The target is a DUF465 domain-containing protein from Pseudomonadota.

Target sequence: MFPEYRDLISRLKNDDPHFSRLYDKHNNLDQHIQDIEAVRATGTSLDIEKLKKEKLHLKDQIYAILKNGA

Starting antibody Fv, numbered sequentially along each chain: VH: QVQLVQSGAEVKKPGASVKVSCKASGYTFTSYIMHWVRQAPGQGLEWVGWILPENGGAFYAQKFRGRVTMTRDTSISTAYMELSRLRSDDTAVYYCARASGDIYHYSYALAPWGRGTLVTVSS VL: QAVLTQPPSVSGAPGQRVTISCTGSSSFNIDNKFVHWYQQLPGTAPKLLIYEDDERPSGVPDRFSGSKSGTSASLAITGLQAEDEADYYCQSKDFSLKEAVFGGGTQLTVL

Backbone model:
């Protein structure tokens, strides 16, 4: 995710608790969506689209920080 | 108030199967992933897998695939773990442990835990 | 070959601060993953102590704290008490295998 910002991401993960939490939330949510999708072939009423919308929101927040050089 | 009550200790011979139960109360059983974790005597914790009670979908650690089956009965809020072709190194306490948040929480932290079911495999 | 490495034991006197480390291997990076911590008192089931790196569940005293930096996570216990004598486990997730992973455990002795 955002390879052009690799060095900034590494620095912010160490120095900015807010950024670090957003980044980790995004990655853990992505993994959770994959887990749920792996079992959805058995049928589910779970709102996977709600989870995907949250993931996109987290990604947008991360990008806004990176774009501004914070 | 949230409780996980597990079935009693089992003694099995090599080659047999065991089915451990975990009865949940105090929360909406179908909304939370249930994990199974084992601990051999004097050893650390080892993750076995999880089940989504809403649909019965389960995912197993690679080490146990082909030998473990996780099921549930939503009418009695009970999860089950069955381990087949038992070996002496399957001797362990088997815990059920609930995801700390419902399916829309994605940390995979485990709370609460059952008290554990000792399964002893000896010839 | 533990994916998460913890010291086998740590010790401290009552009132002191101790830390317990949890380090990912070169092939298992915890930098972008949540780490959780569990306390296991002798003869009992594990109890969630810290989740999502640094969050405390209700009922866990604030003398327990978690942190994560780079490839290492840490559980800190201040004001050490005799009842803190227990085994402590970190936990994360292998995204490739889709498996929860526990550290090998750390036995804390209160001197």
């Amino acid at each position: 995710m955002f390879p052009e910002y690799r060095d900034l991401i590494s620095r912010l993960k160490n120095d900015d608790p807010h950024f670090s939490r957003l980044y980790d939330k995004h990655n853990n949510l992505d993994q959770h969506i994959q887990d749920i999708e792996a079992v959805r072939a058995t049928g589910t009423s779970l709102d996977i689209e709600k989870l995907k919308k949250e993931k996109l929101h987290l990604k947008d927040q991360i990008y806004a920080i990176l774009k501004n050089g914070a | 108030q949230v409780q996980l009550v597990q079935s009693g200790a089992e003694v099995k011979k090599p080659g047999a199967s065991v089915k451990v139960s975990c009865k949940a109360s105090g929360y909406t059983f179908t909304s939370y992933i249930m994990h199974w974790v084992r601990q051999a005597p004097g050893q650390g914790l080892e993750w076995v897998g999880w089940i989504l009670p809403e649909n019965g979908g389960a995912f197993y650690a690679q080490k146990f695939r082909g030998r473990v089956t996780m099921t549930r009965d939503t009418s009695i809020s009970t999860a089950y773990m069955e381990l087949s072709r038992l070996r002496s190194d399957d001797t362990a306490v088997y815990y059920c442990a609930r995801a700390s948040g419902d399916i829309y929480h994605y940390s995979y932290a485990l709370a609460p835990w059952g008290r554990g079911t000792l399964v002893t495999v000896s010839s | 070959q533990a994916v998460l490495t913890q010291p086998p034991s740590v010790s401290g006197a009552p009132g002191q601060r101790v830390t317990i480390s949890c380090t990912g291997s070169s092939s298992f990076n915890i930098d972008n993953k949540f780490v959780h911590w569990y306390q296991q008192l002798p003869g009992t089931a594990p109890k969630l102590l810290i989740y999502e790196d640094d969050e405390r569940p209700s009922g866990v005293p604030d003398r327990f704290s978690g942190s994560k930096s780079g490839t290492s996570a840490s559980l800190a216990i201040t004001g050490l008490q005799a009842e803190d004598e227990a085994d402590y486990y970190c936990q994360s997730k292998d995204f490739s295998l889709k498996e929860a992973v526990f550290g090998g455990g750390t036995q804390l002795t209160v001197l």

All structures and outcomes here come from computation, and none has been measured by experiment.

## Design 1: heavy Trp50 and light Asn32

Applied to the starting antibody, our first reference, heavy tryptophan 50 to tyrosine with light asparagine 32 to tyrosine is predicted to be binding-neutral. In CDR-H2, the smaller ring gives up most of the packing against target Asp35 and Val39. In CDR-L1, the new tyrosine keeps target Tyr23, reaches Lys13 and adds a backbone hydrogen bond to Asn27. Loss and gain may cancel, and neither edit is kept.

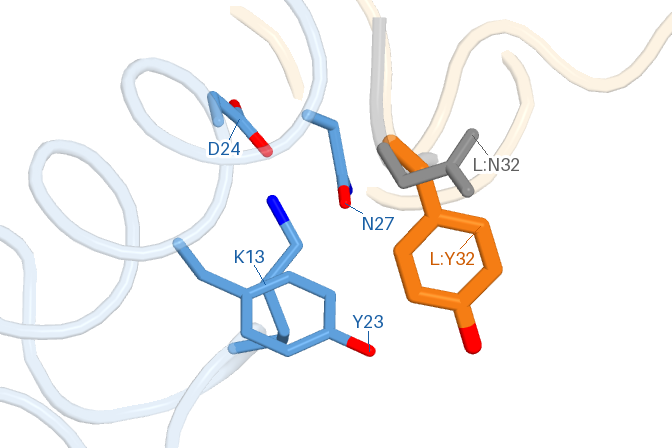
Light asparagine 32 to tyrosine, with the old side chain gray, the new one orange, and target Lys13, Tyr23, Asp24 and Asn27 blue. The close-ups each come from a single predicted structure, whose polar contacts are dashed; only those that persist from model to model count as bonds in the text.

## Design 2: heavy Tyr104 and Tyr106

Think of heavy tyrosine 104 to arginine with heavy tyrosine 106 to serine as a large downgrade to predicted binding. In the reference CDR-H3, Tyr104 lies against target Asp47, Lys50 and Leu51, while Tyr106 covers Lys25, Asn28, Leu29 and His32 and hydrogen-bonds to target Glu54. The edited complex cannot be modelled reliably, so lost aromatic packing is only a plausible cause. The reference stands.

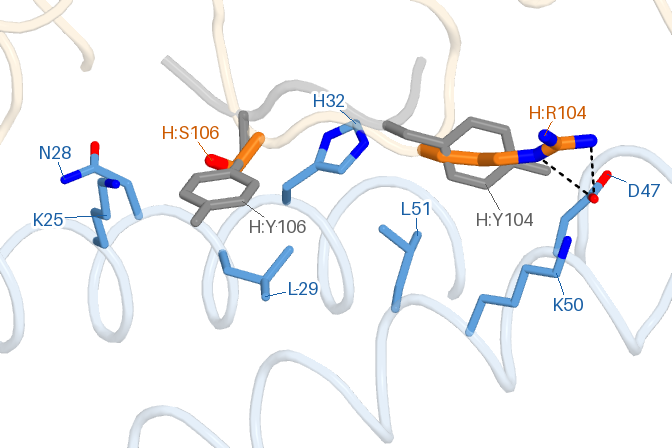
Heavy tyrosine 104 to arginine and tyrosine 106 to serine, with target Asn28, His32, Asp47, Lys50 and Leu51.

## Design 3: heavy Asn55

Heavy asparagine 55 to histidine is probably a neutral change, going by the prediction. This CDR-H2 residue trades a hydrogen bond to target Thr42 and contact with Thr44 for packing against Val39 and Ala41. It looks like an even exchange, and we keep the asparagine.

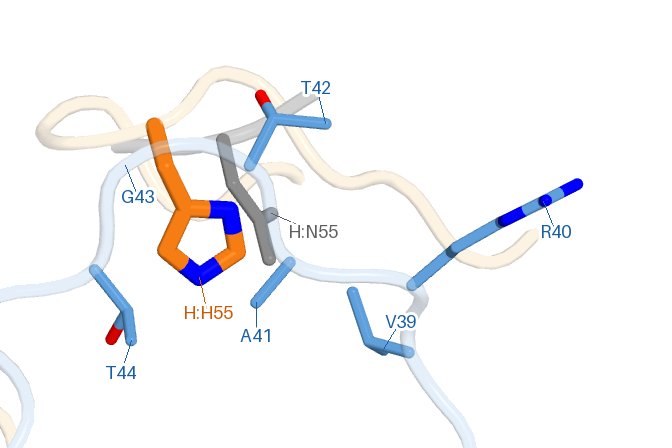
Heavy asparagine 55 to histidine, beside target Val39 through Thr44.

## Design 4: light Glu52

On the reference, light glutamate 52 to tyrosine is predicted to disfavor binding. The CDR-L2 glutamate holds target Arg21 through a salt bridge and a backbone hydrogen bond. There is no trustworthy structure for the variant, but an uncharged ring cannot replace that ion pair, which may explain the loss. The glutamate stays.

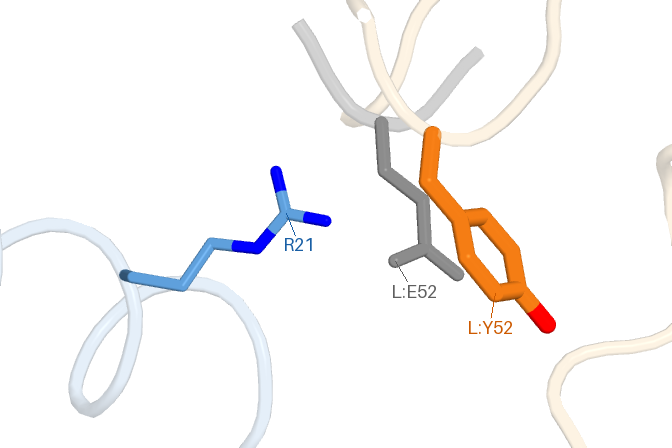
Light glutamate 52 to tyrosine, with target Arg21.

## Design 5: light Phe34 and Phe95

Read light phenylalanine 34 to isoleucine with light phenylalanine 95 to serine as a steep drop in modelled binding. Phe34 in CDR-L1 rests on target Asp24, Lys25 and Asn28, and Phe95 in CDR-L3 continues along that helix over Asn27, Asn28 and Gln31. Removing both rings may uncover this surface, though the variant's placement is too uncertain to tell. Both edits are dropped.

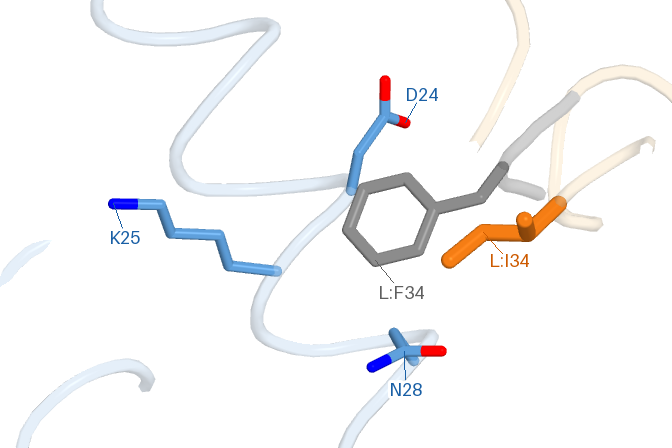
Light phenylalanine 34 to isoleucine, with target Asp24, Lys25 and Asn28.

## Design 6: light Phe34

Light phenylalanine 34 to asparagine is computed to give a probably weaker binder. The amide hydrogen-bonds to target Asn28 but no longer covers Asp24 or Lys25, and light Glu52 loses its hold on target Arg21. The new bond apparently does not repay those losses, so the reference is unchanged.

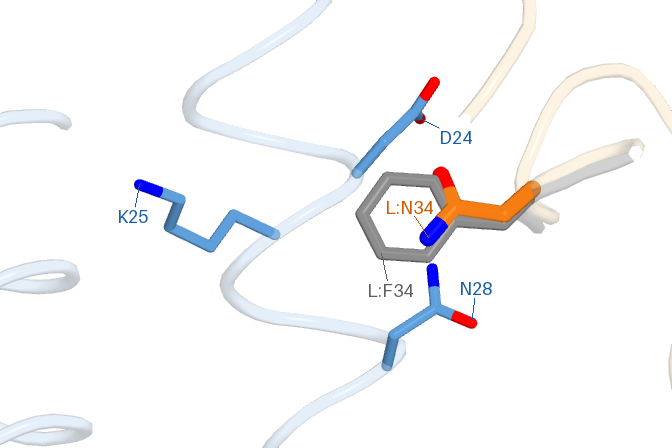
Light phenylalanine 34 to asparagine, with target Asp24, Lys25 and Asn28.

## Design 7: light Lys33 and Asp53

Applied together, light lysine 33 to serine and light aspartate 53 to asparagine are predicted to favor binding. Asp53 in CDR-L2 puts a negative charge close to target Asp24, whereas the similarly shaped, neutral asparagine hydrogen-bonds to it. Position 33 only grazes the target either way, although neighboring light Asn32 gains a hydrogen bond to target Lys13. Relief of repulsion is an attractive explanation, but neither edit is tested alone. Both enter the new reference.

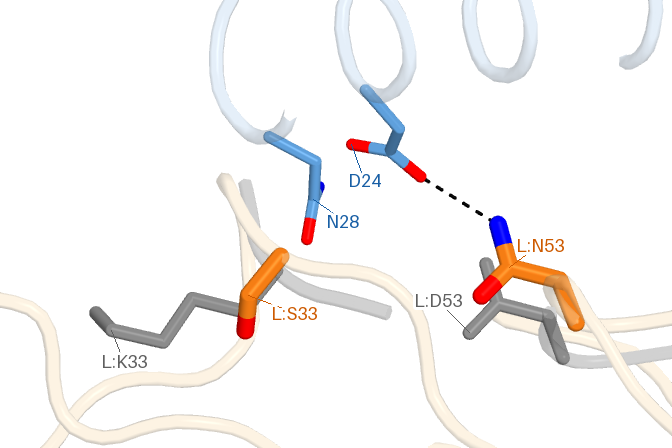
Light aspartate 53 to asparagine and lysine 33 to serine, with target Asp24 and Asn28.

## Design 8: heavy Asn55 and Ile103

Think of heavy asparagine 55 to tyrosine with heavy isoleucine 103 to histidine as a predicted downgrade to binding. The tyrosine lies against target Val39, Arg40, Ala41 and Thr44 but forfeits the asparagine's hydrogen bonds to Thr42 and the backbone of Val39 and Gly43. In CDR-H3, histidine preserves the backbone bond to target His32 and the contact with Leu46. The cost could be the lost bonds or a polar ring beside leucine, and neither edit is kept.

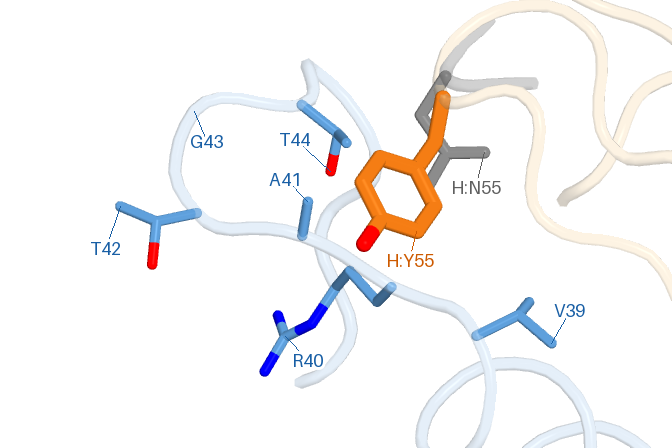
Heavy asparagine 55 to tyrosine, beside target Val39 through Thr44.

## Design 9: heavy Leu52

Heavy leucine 52 to isoleucine probably makes a better binder, by the prediction, and becomes the reference. Either isomer only brushes target Ile36, Val39 and Leu46, so direct contact does not explain the gain. Moving the branch point may resettle CDR-H2: heavy Glu54 now meets target Leu46, and heavy Asn55 bonds to target Thr44 in place of Val39 and Thr42. Heavy Tyr106 meanwhile loses its bond to target Glu54.

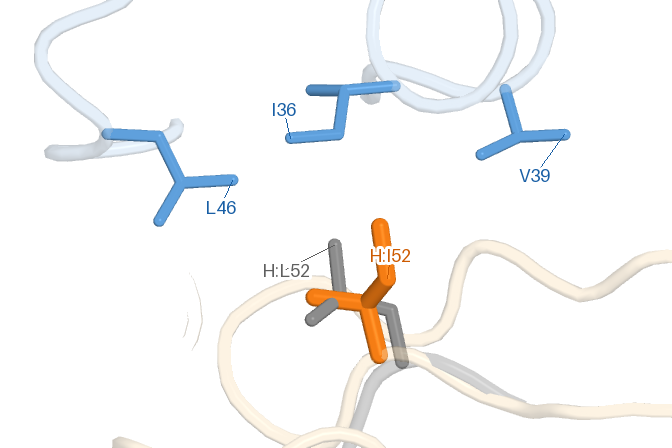
Heavy leucine 52 to isoleucine, with target Ile36, Val39 and Leu46.

## Design 10: light Lys93

Applied to the reference, light lysine 93 to arginine is expected to disfavor binding. Both residues reach from CDR-L3 to lie against target Gln31 and form a salt bridge with Asp35. Elsewhere, hydrogen bonds are both gained and lost, so the contacts offer no clear reason. We keep the lysine.

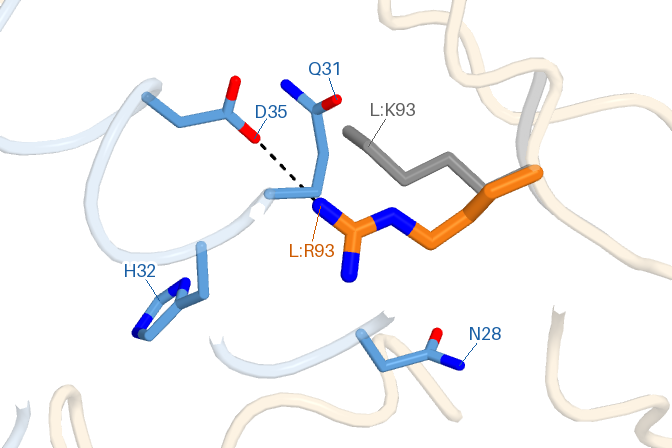
Light lysine 93 to arginine, with target Asn28, Gln31, His32 and Asp35.

## Design 11: heavy Glu54 and light Phe34

Take heavy glutamate 54 to lysine with light phenylalanine 34 to glutamine as a large downgrade to computed binding. The CDR-H2 glutamate hydrogen-bonds to target Thr44 and Ser45; lysine cannot accept such bonds and keeps only the Leu46 contact. The glutamine retains target Asn28 but leaves Asp24 and Lys25. Either loss could contribute, and both edits are discarded.

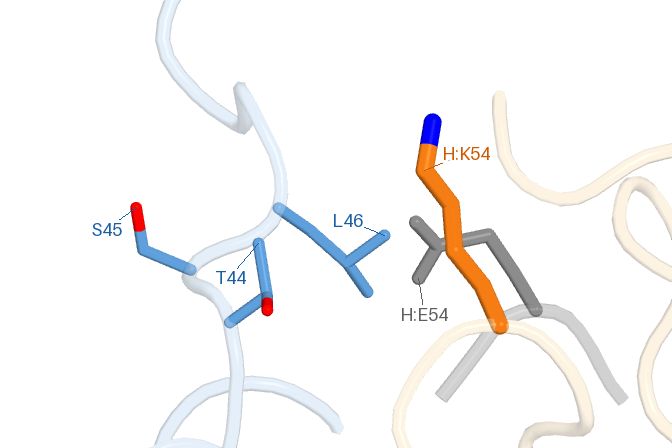
Heavy glutamate 54 to lysine, with target Thr44, Ser45 and Leu46.

## Design 12: light Asn32

For light asparagine 32 to glycine, the prediction is probably no change in binding. The hydrogen bond to target Lys13 goes with the side chain, and a backbone bond to target Asn28 appears, perhaps in compensation. The reference stands.

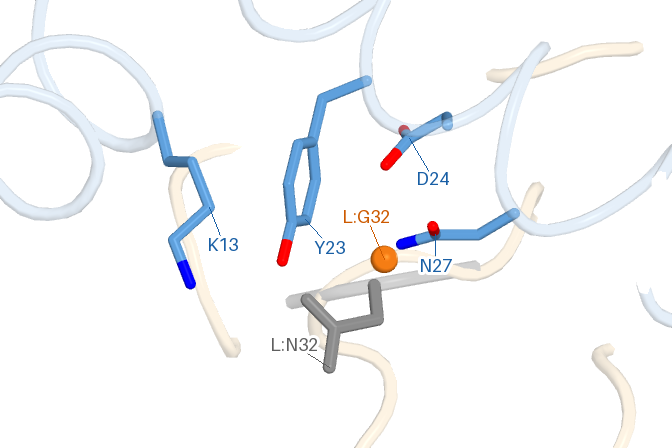
Light asparagine 32 to glycine, with target Lys13, Tyr23, Asp24 and Asn27.

## Design 13: light Asn32 again

On the same reference, light asparagine 32 to serine is modelled as binding-neutral. Serine takes over the hydrogen bond to target Lys13, as a small polar residue readily can. The position seems tolerant, and the edit is not carried forward.

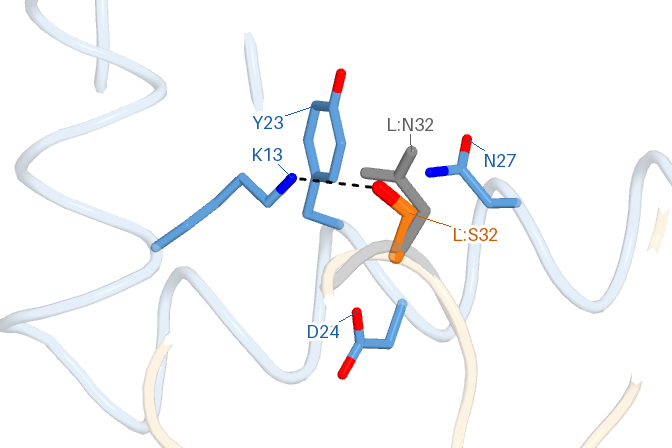
Light asparagine 32 to serine, with target Lys13, Tyr23, Asp24 and Asn27.

## Design 14: light Phe34 again

Think of light phenylalanine 34 to threonine as a neutral edit for predicted binding. Like asparagine earlier, threonine loses target Lys25 and hydrogen-bonds to Asn28, but it still packs against Asp24. Light Glu52 also keeps its salt bridge to target Arg21, although light Glu55 loses its own. Those differences may be why threonine is tolerated. Phenylalanine remains in the reference.

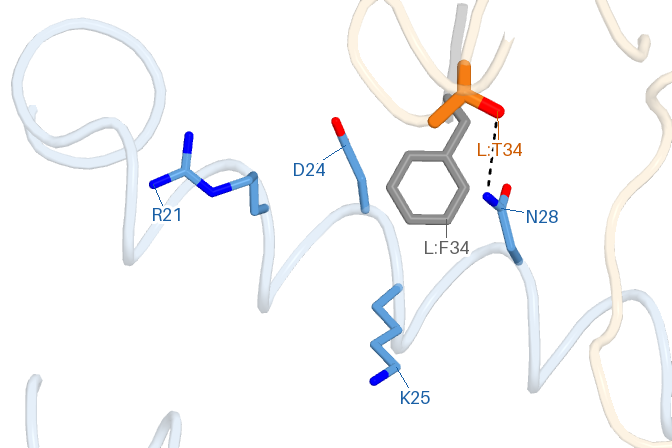
Light phenylalanine 34 to threonine, with target Arg21, Asp24, Lys25 and Asn28.

## Design 15: heavy Tyr106

Heavy tyrosine 106 to histidine probably leaves modelled binding where it is. The smaller ring stays against target His32 and withdraws from Lys25 and Leu29, while gaining a hydrogen bond to His32 and a backbone bond to Asn28. Polar contacts seem to stand in for packing, and the edit is not adopted.

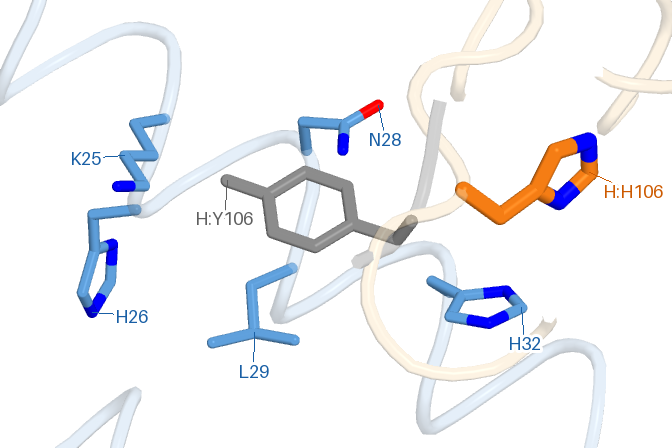
Heavy tyrosine 106 to histidine, with target Lys25, Asn28, Leu29 and His32.

## Design 16: light Glu55 and Lys93

Applied as a pair, light glutamate 55 to glutamine and light lysine 93 to histidine are predicted to be binding-neutral. The CDR-L2 glutamine still touches target Arg21 and the histidine still touches Gln31, but their salt bridges to Arg21 and Asp35 are gone. These bridges may matter little, or new backbone bonds to target Asn27 and Asn28 may offset them. Neither edit is kept.

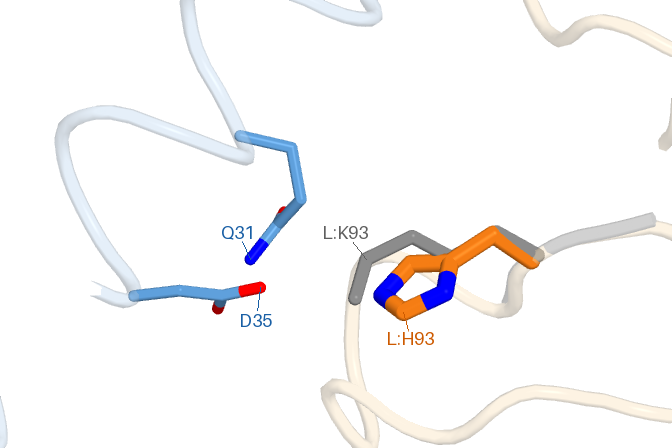
Light lysine 93 to histidine, with target Gln31 and Asp35.

## Design 17: heavy Tyr106 again

Regard heavy tyrosine 106 to serine, now alone, as neutral for computed binding. The ring's packing along the target helix disappears and a backbone hydrogen bond to Asn28 forms, so the ring appears dispensable. That points to heavy tyrosine 104 to arginine, or the combination, as the trouble in design 2, although the reference has since changed. The serine is not retained.

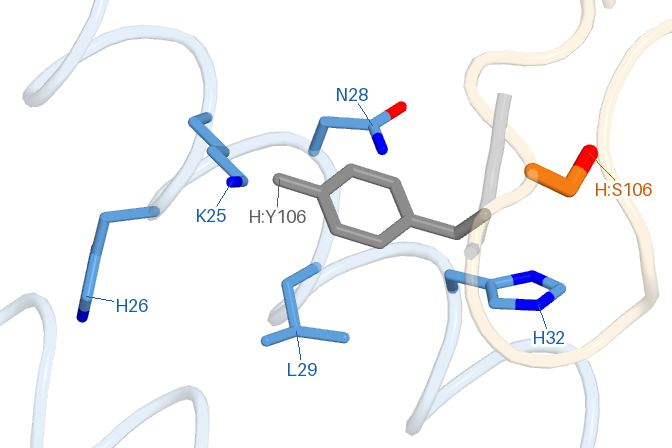
Heavy tyrosine 106 to serine, with target Lys25, Asn28, Leu29 and His32.

## Design 18: heavy Tyr108

Heavy tyrosine 108 to glycine is predicted to give a probably better binder, and is kept. The CDR-H3 tyrosine hydrogen-bonds to target Asp35, while glycine makes no lasting contact. Heavy Tyr106 sheds packing against target Lys25 and Leu29 but gains a backbone bond to Asn28, and light Asn32 gains one to target Asn27. Those bonds also appear in neutral designs, so the contacts do not explain the gain. Perhaps removing bulk lets the loop settle with less strain.

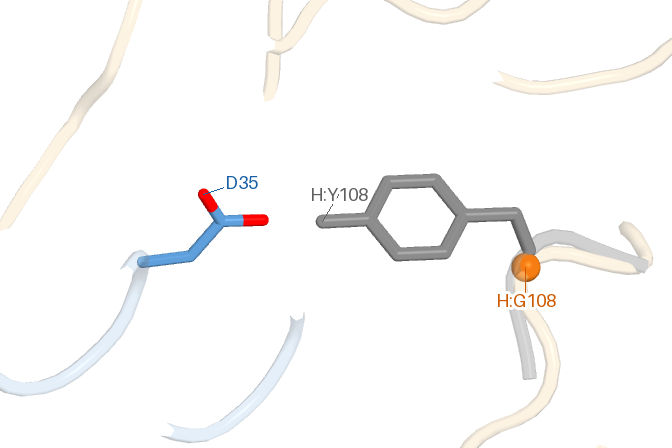
Heavy tyrosine 108 to glycine, with target Asp35.

## What this target wants

Design 18 is the best overall, with predicted binding far better than the start. It carries heavy leucine 52 to isoleucine and tyrosine 108 to glycine, plus light lysine 33 to serine and aspartate 53 to asparagine.

Its sequence: VH: QVQLVQSGAEVKKPGASVKVSCKASGYTFTSYIMHWVRQAPGQGLEWVGWIIPENGGAFYAQKFRGRVTMTRDTSISTAYMELSRLRSDDTAVYYCARASGDIYHYSGALAPWGRGTLVTVSS VL: QAVLTQPPSVSGAPGQRVTISCTGSSSFNIDNSFVHWYQQLPGTAPKLLIYENDERPSGVPDRFSGSKSGTSASLAITGLQAEDEADYYCQSKDFSLKEAVFGGGTQLTVL

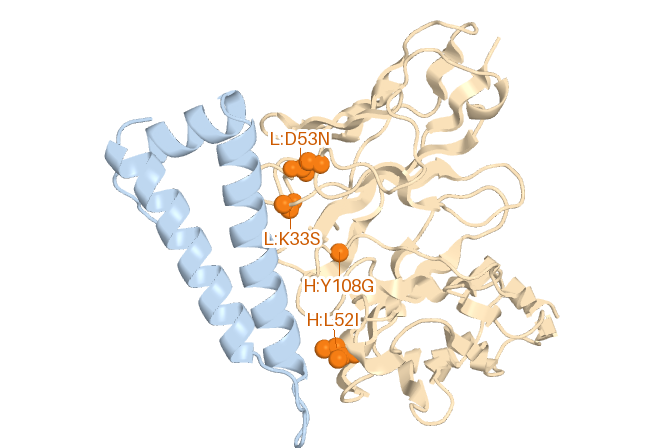
The whole final complex, with the target pale blue, the antibody pale orange and the side chains that differ from the start as orange spheres.

On the light chain, the predictions favor matched charges: an acid at 52 for target Arg21, and a neutral amide at 53 beside target Asp24, tested only together with serine at 33. Light 34 does best with a side chain that still packs against target Asp24, as phenylalanine and threonine do, and light 93 prefers lysine to arginine.

On the heavy chain, they favor isoleucine at 52 and glycine at 108, despite little direct contact. Paired edits suggest, less firmly, keeping heavy Glu54 as an acceptor for target Thr44 and Ser45, hydrophobic heavy Ile103 against target Ile36 and Leu46, and the rings of heavy Tyr104 and light Phe95. Light 32 and heavy 106 tolerate smaller residues.

The predictions argue against tyrosine at light 52, amides at light 34, a positive charge at heavy 54 or 104, and removing neighboring aromatic contacts together.